Engineer: The target is the bacterial toxin HigB-2: MALYTFIELPPFESLRDELFDDQGYSELQYHLLEHPESGVVIPGTGGCRKLRWSVNGKGKRGGARVIYFLRLAQGHIVMIAAYGKGERDDLPRSWLKRIKEAYEHEQNQKSR

The starting antibody Fv, numbered sequentially along each chain, is: VH: QVQLQQSDAELVKPGASVKISCKASGYTFTNAKIHWVKQKPEQGLEWIGYISLEKGETKYNEKFKGKATLTADKSSSTAYMQLNSLTSEDSAVYFCKMFKGGYWGQGTTLTVSS VL: DIVMTQSQKFMSTSLGNRVSVTCKASQNIMRVLAWFQQKPGQSPKTLIYSASKRHSGVPDRFTGSGSGTDFTLTINNVQSEDLAEYFCQQSMSYPYTFGGGTKLEIK

Here is the predicted structure of the unmutated complex.
């Protein structure tokens, strides 16, 4: 069984608590551990993925969108952002690409 | 319920180092991060960086690399910030903050005086 | 770095009035913005997170709005205990940055 580390980028950390209680987030993490490539690749982002996910929690609209990317060789699942099904927030593809590139650049410097 | 208790005010001489503590209690997160913020009178707030209590993972504002060193003791849920080579520009109130849930410590006043 | 600008440094109002504190980001930060209240001699307290969500225990007369670059904290029915300085903060990108603050006085 592949073992991954979840890395939460600032937008995800800031938005996560609106959508998930602890159990709901654990269920999402377990799913991604088993099916890391289940999210649909977003064209033009250099590999960011969008996953539709059922939200456990009171008063929620039933679904969430989770944006993430994979660094499989390093065993990382990098969580970028999340938003509710009823929220229209078209994350610009160029912004997602820049966030991913910035993260990878920082990680390459640490490996030196 | 969540509490962040910081160490007492410090009066130190220029060139010295100081270590400020922040003890966290009452939280339920397994991946708690303690952030540090500097506030000078009339100059506002500056983010210094964070440390995760469980993993010891750090992130620094580039402005504070070399000035601040963040450490943690997982067994006591305590974060520490060491400030080196102190000058009068380091005189400020320093807050710890648990980013998750938005809780702030009471602040630690540092006065650097010759 | 993302610059957070609060163009009003001081504001005055009367009890019971509505006041709006504004905050502008130098680039799109979605709704990844928080508002803090700081009374003299105290640590900040979180009022609003994610642009519009009230923190636990915050009266509903405090509301946050906005997304992208322009954000507003609105205080309805201003009370005497609202005498404070108000700061915005973005947590979209490192380094996290704060607005310069808006001091609210009550006549």
């Amino acid at each position: 069984m592949a073992l991954y580390t979840f890395i939460e980028l600032p937008p995800f950390e800031s938005l996560r608590d609106e959508l998930f209680d602890d159990q709901g987030y654990s269920e999402l993490q377990y799913h991604l551990l088993e099916h890391p490539e289940s999210g649909v690749v977003i064209p033009g982002t250099g590999g960011c993925r969008k996953l539709r996910w059922s939200v456990n929690g009171k008063g929620k609209r039933g679904g969430a969108r989770v944006i993430y990317f994979l660094r499989l060789a390093q065993g990382h699942i990098v969580m970028i952002a999340a938003y509710g099904k009823g929220e229209r927030d078209d994350l610009p593809r160029s912004w997602l690409k820049r966030i991913k590139e910035a993260y990878e650049h920082e990680q390459n410097q640490k490996s030196r | 319920q969540v509490q962040l208790q910081q160490s007492d005010a410090e009066l130190v001489k220029p060139g010295a180092s100081v270590k400020i503590s922040c003890k966290a209690s009452g939280y339920t997160f397994t991946n708690a991060k303690i952030h540090w913020v500097k506030q000078k009178p009339e100059q506002g707030l500056e983010w210094i960086g964070y440390i995760s209590l469980e993993k010891g993972e750090t992130k620094y504002n580039e402005k504070f690399k070399g000035k601040a060193t963040l450490t943690a003791d997982k067994s006591s849920s305590t974060a520490y910030m060491q400030l080196n080579s102190l000058t009068s520009e380091d005189s400020a109130v320093y807050f710890c903050k648990m980013f998750k849930g938005g809780y702030w410590g009471q602040g630690t006043t540092l006065t650097v005086s010759s | 770095d993302i610059v957070m600008t609060q163009s009003q440094k001081f504001m005055s109002t009367s009890l019971g009035n509505r006041v709006s504190v504004t905050c502008k980001a130098s680039q799109n930060i979605m709704r990844v913005l928080a508002w803090f209240q700081q009374k003299p001699g105290q640590s900040p307290k979180t009022l609003i997170y994610s642009a519009s969500k009230r923190h636990s225990g915050v009266p509903d007369r405090f509301t946050g709005s906005g997304s992208g670059t322009d954000f507003t904290l609105t205080i309805n029915n201003v009370q005497s205990e609202d005498l404070a300085e108000y700061f915005c903060q973005q947590s979209m990108s490192y380094p996290y940055t704060f607005g310069g603050g808006t001091k609210l006085e009550i006549k």

Analyst: All structures and outcomes here come from structure prediction, and real binding may differ.

Engineer: With H: and L: marking the heavy and light chains, and target residues unprefixed, what does L:M30→E in CDR-L1 do?

Analyst: The modelled interaction gets much weaker. The methionine rests against L91 in a target loop. The variant cannot be placed reliably, so there are no new contacts to explain the drop.

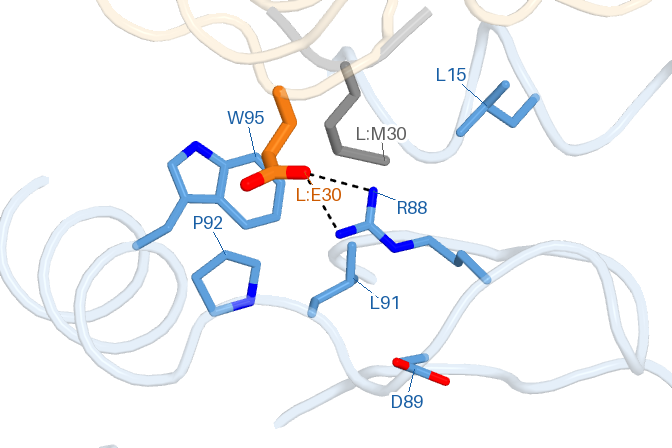
L:M30→E near L91, P92 and R88, with the old side chain gray, the new one orange and target residues blue. Here and below, any dashes link polar atoms that lie close in one sampled model; a bond that most other predictions lack is treated as absent in the text.

Engineer: What about H:K33→N in CDR-H1 with L:M92→Y in CDR-L3?

Analyst: This is expected to be a much weaker binder. Originally the lysine forms a salt bridge with E13, and the methionine touches P11 and W95. The variant's position is uncertain, and either substitution could be responsible.

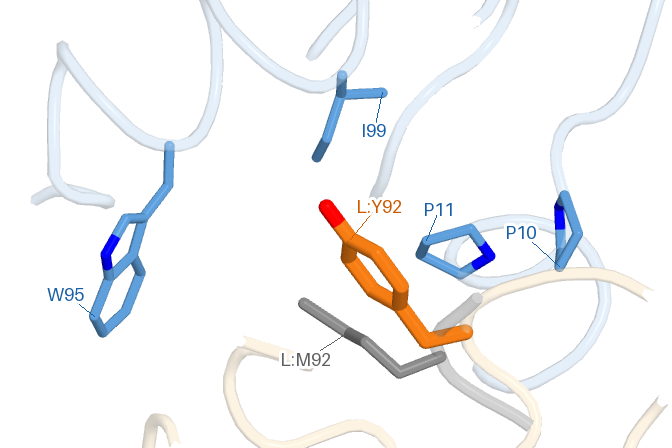
L:M92→Y near P11, W95 and I99.

Engineer: And H:K100→D in CDR-H3?

Analyst: The modelled interaction weakens sharply, with no dependable pose. The lysine pairs with D17, despite the like charge of R16 nearby. Reversing its charge probably turns that attraction into repulsion.

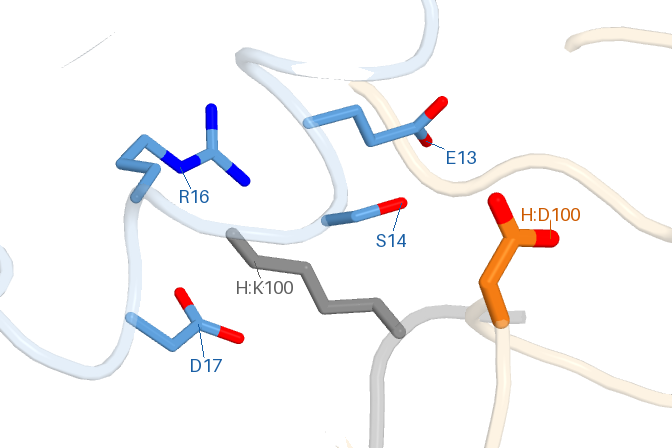
H:K100→D, laid onto the earlier design's pose, near R16 and D17.

Engineer: How does L:M92→L fare alone?

Analyst: A much weaker binder is expected, again without a trustworthy pose. Leucine is also hydrophobic, but it is branched, and may fit against P11 and W95 less easily than flexible methionine.

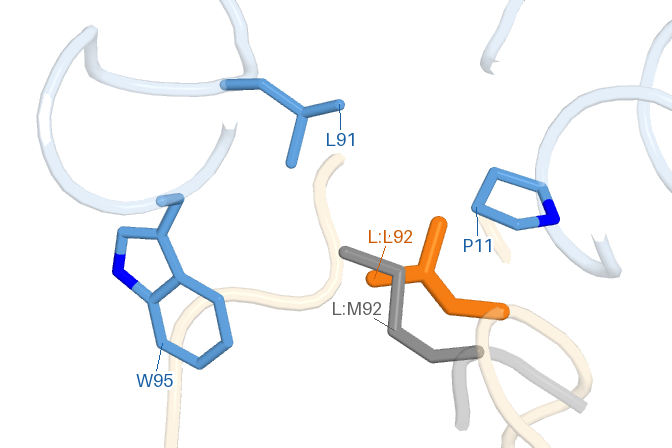
L:M92→L near P11, L91 and W95.

Engineer: What about L:R31→K in CDR-L1 with L:Y49→I in the framework?

Analyst: The modelled interaction is about the same, so the starting design remains the running best. Lysine keeps arginine's contact with L15 and its salt bridges to E18 and E87, suggesting either positive side chain serves. Neither residue at L:49 touches the target consistently.

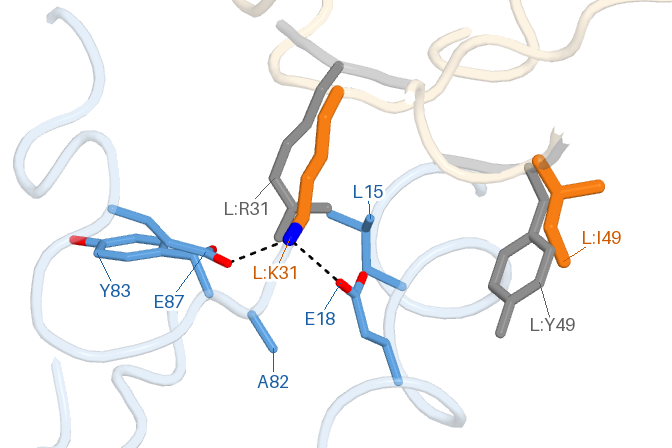
L:R31→K and L:Y49→I, with L15, E18 and E87.

Engineer: And L:S91→Y in CDR-L3?

Analyst: The modelled interaction gets far weaker. The serine hydrogen-bonds to S14, and a bulky ring may not fit there, though the variant's placement is too uncertain to confirm that.

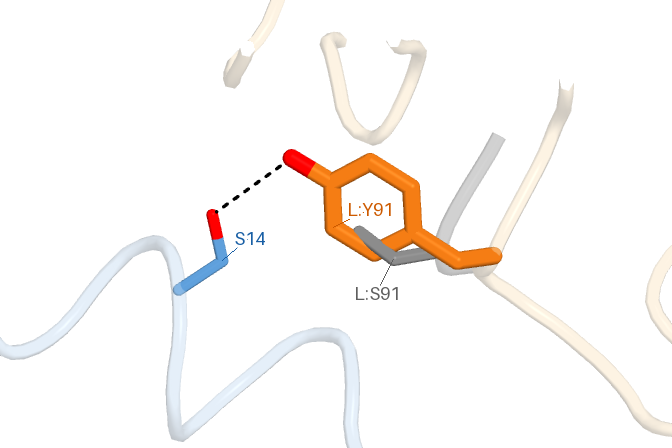
L:S91→Y beside S14.

Engineer: What happens with L:R31→G?

Analyst: It is expected to be a weaker binder. Glycine gives up the contacts with L15, E18 and E87, the pose shifts, and L:V32 leaves L15 too. New hydrogen bonds from the heavy chain to E13 and D17 apparently fail to compensate.

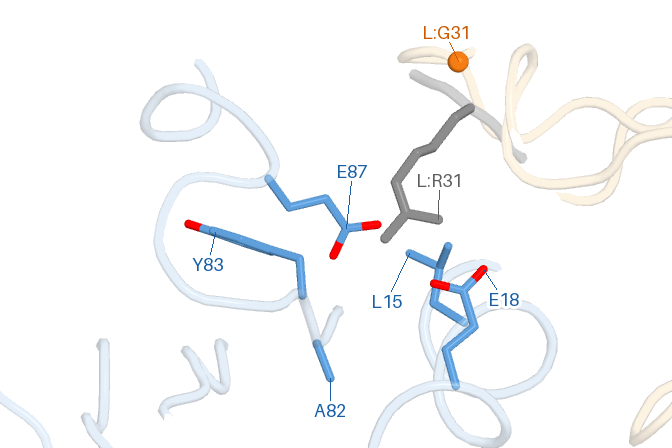
L:R31→G near L15, E18 and E87.

Engineer: How about H:K33→N with L:Y96→K in CDR-L3?

Analyst: The modelled interaction gets weaker. Asparagine hydrogen-bonds to E13 and the new lysine takes over the salt bridge, but the tyrosine's contact with P10 goes. The pose shifts, separating L:R31 from E18 and L:V32 from L15. Neither substitution can be singled out.

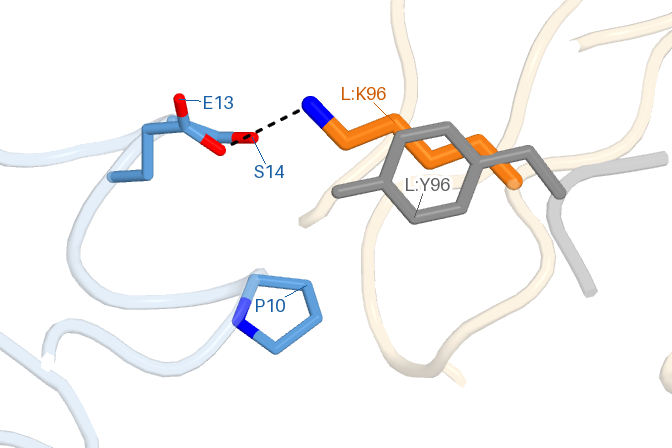
L:Y96→K near P10, E13 and S14.

Engineer: And L:Y49→T in the framework?

Analyst: This is expected to be a stronger binder, and it becomes the running best. Neither tyrosine nor threonine holds a steady contact with the target, so the contacts leave the gain unexplained.

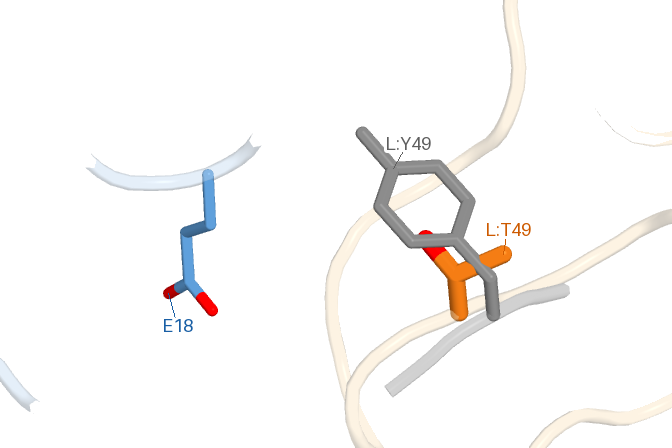
L:Y49→T, shown with E18.

Engineer: What does L:M92→L do on that background?

Analyst: The modelled interaction again gets much weaker, with no reliable placement. The repeat suggests that the surface at P11 and W95 is sensitive to shape as well as hydrophobicity.

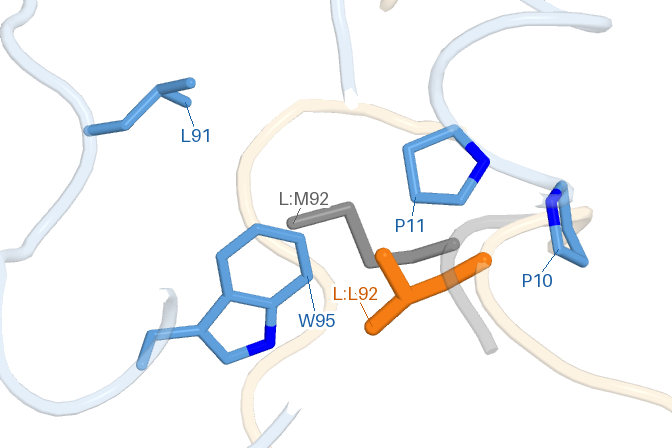
L:M92→L near P10, P11 and W95.

Engineer: What about its neighbour, L:S93→W?

Analyst: A stronger binder is expected, and this is the new running best. Serine only grazes P10, whereas tryptophan lies against L9, P10, P11 and I99. Its broad ring probably buries a hydrophobic patch that serine leaves exposed.

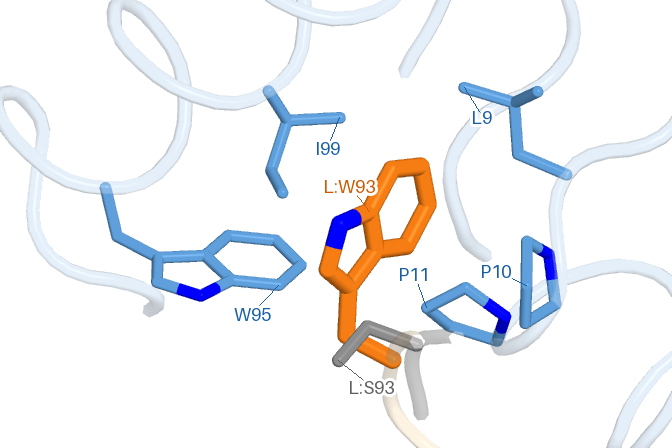
L:S93→W near L9, P10, P11 and I99.

Engineer: And H:F99→E in CDR-H3 with L:N28→R in CDR-L1?

Analyst: The modelled interaction hardly changes, and neither is kept. Glutamate replaces the ring's contact with E13 with a like charge nearby, while arginine reaches P92 where asparagine had no steady partner. The effects may cancel, or both may be small.

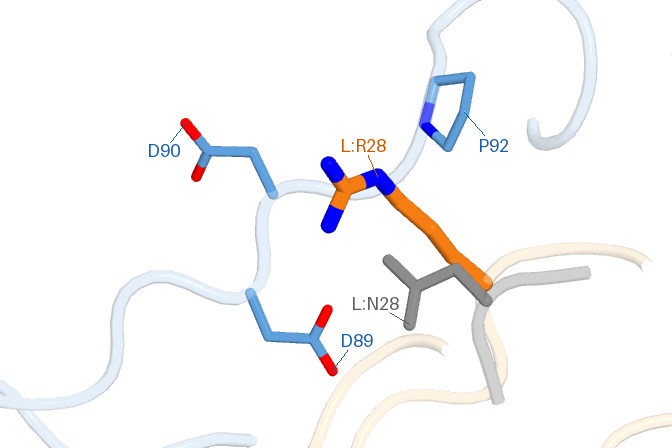
L:N28→R near D89, D90 and P92.

Engineer: How about H:K100→Y with L:M30→Y?

Analyst: The pair is expected to give a weaker binder. H:Y100 gives up the D17 salt bridge and meets R16, D21 and D22. L:Y30 keeps L91 but trades L15, A81 and Y83 for D90 and P92. The pose shifts, and both L:R31 and L:S50 lose E18. The lost polar bonds may outweigh the gains, but the two substitutions cannot be separated.

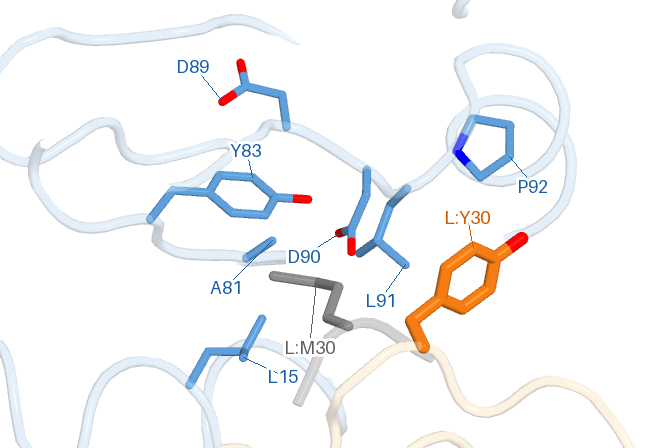
L:M30→Y near L15, Y83, D90, L91 and P92.

Engineer: What does H:F99→G do?

Analyst: The modelled interaction stays about level. Glycine loses the contact with E13, which suggests the ring contributes little.

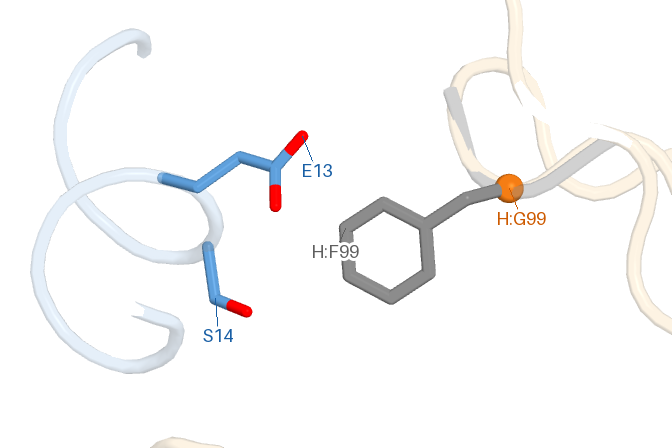
H:F99→G near E13 and S14.

Engineer: And H:F99→R?

Analyst: It is expected to be an equally strong binder, or nearly so, and phenylalanine stays. Arginine adds a salt bridge to E13 and a hydrogen bond to S14, but these may only repay the cost of taking charged groups out of water.

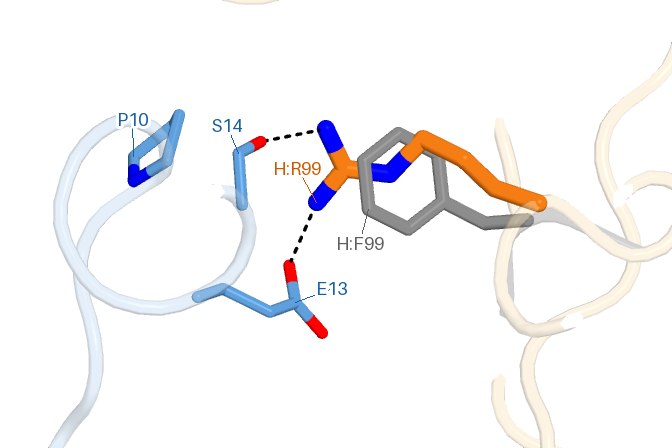
H:F99→R near P10, E13 and S14.

Engineer: What about L:Q27→L with L:V32→S, both in CDR-L1?

Analyst: The modelled interaction gets weaker. L:27 only brushes W95 either way. Valine sits against P11, S14 and L15, while serine offers just a hydrogen bond to S14. Hydrogen bonds from L:S50 to E18 and L:S91 to S14 also disappear. Losing valine is the likelier cause, though it is not isolated.

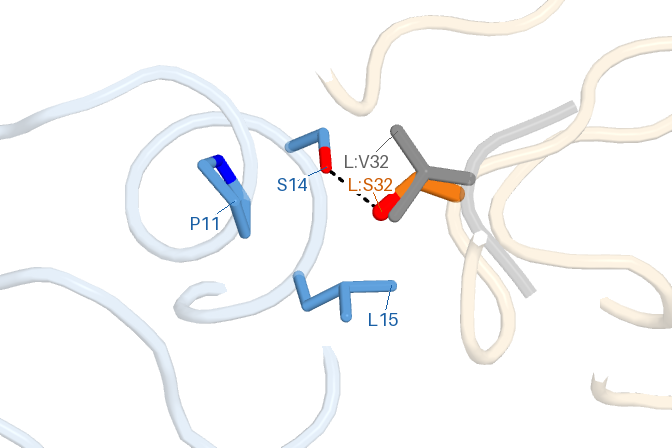
L:V32→S near P11, S14 and L15.

Engineer: And L:I29→L with L:M30→E?

Analyst: Together they are expected to make a stronger binder, which becomes the running best. Glutamate leaves methionine's partners L15, A81 and Y83, but keeps L91, reaches P92 and W95, and forms a salt bridge with R88. Leucine skims W95, where isoleucine had no steady contact. Elsewhere, H:K100 gains D22 and L:W93 gains Y103.

L:M30→E alone makes the starting design's modelled interaction far weaker, so context evidently matters. The difference could come from L:L29, L:T49, L:W93 or a combination.

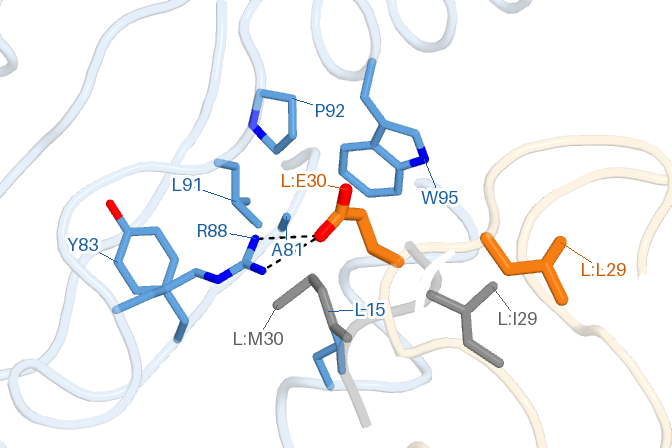
L:M30→E and L:I29→L near R88, L91, P92 and W95.

Engineer: What does L:Y94→T in CDR-L3 do?

Analyst: The modelled interaction gets much weaker. Threonine loses the tyrosine's contact with P10, and L:W93 loses L9. Aromatic rings stack well against proline, and this one may also steady the neighbouring tryptophan.

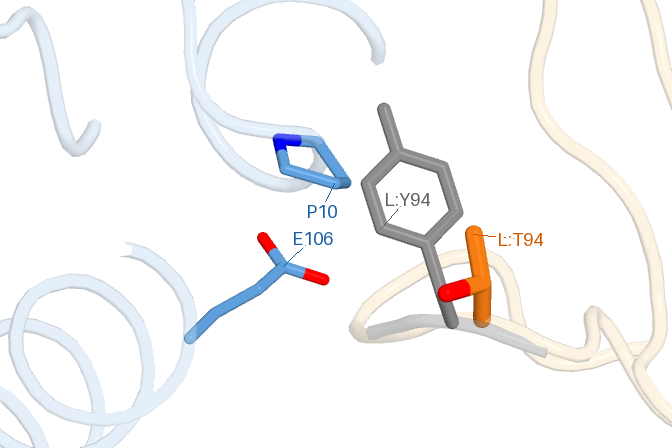
L:Y94→T near P10 and E106.

Engineer: Which design is best overall?

Analyst: The one carrying L:Y49→T, L:S93→W, L:I29→L and L:M30→E. It has a confidently predicted interface and is expected to be a much stronger binder than the start. Its sequence is: VH: QVQLQQSDAELVKPGASVKISCKASGYTFTNAKIHWVKQKPEQGLEWIGYISLEKGETKYNEKFKGKATLTADKSSSTAYMQLNSLTSEDSAVYFCKMFKGGYWGQGTTLTVSS VL: DIVMTQSQKFMSTSLGNRVSVTCKASQNLERVLAWFQQKPGQSPKTLITSASKRHSGVPDRFTGSGSGTDFTLTINNVQSEDLAEYFCQQSMWYPYTFGGGTKLEIK

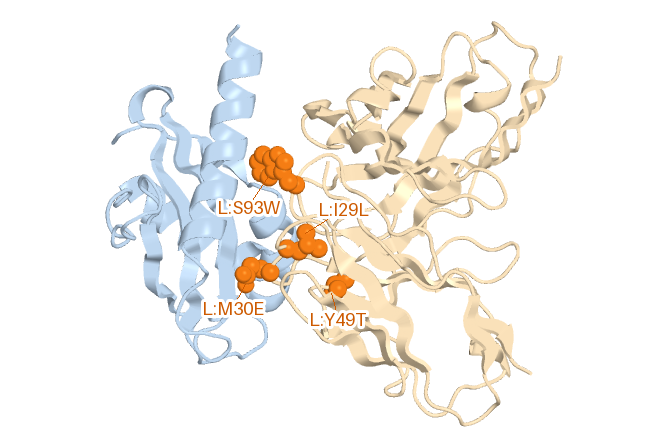
The final complex, with the target pale blue, the binder pale orange and side chains that differ from the start as orange spheres.

Engineer: So what does this target want from a binder?

Analyst: The predictions favor hydrophobic cover over L9, P10, P11, L15, W95 and I99. That means aromatic rings at L:93 and L:94, methionine at L:92, and probably valine at L:32 and tyrosine at L:96. Beside S14, they favor a small hydrogen-bonding residue at L:91.

They also favor positive side chains facing the acidic residues: L:31 toward E18 and E87, and H:100 toward D17 and D22. H:K33 pairs with E13 and H:K59 with E106, though neither is tested alone. Glutamate at L:30 meets R88, but is favored only alongside the other retained substitutions. Threonine is favored at L:49 for unclear reasons, and H:99 tolerates very different side chains.

The predictions argue against an acid at H:100, bulk at L:91, leucine at L:92, and trimming L:31 or L:94. Even the gentle-looking exchange of methionine for leucine can be costly, while an added salt bridge, as at H:99, need not strengthen the modelled interaction.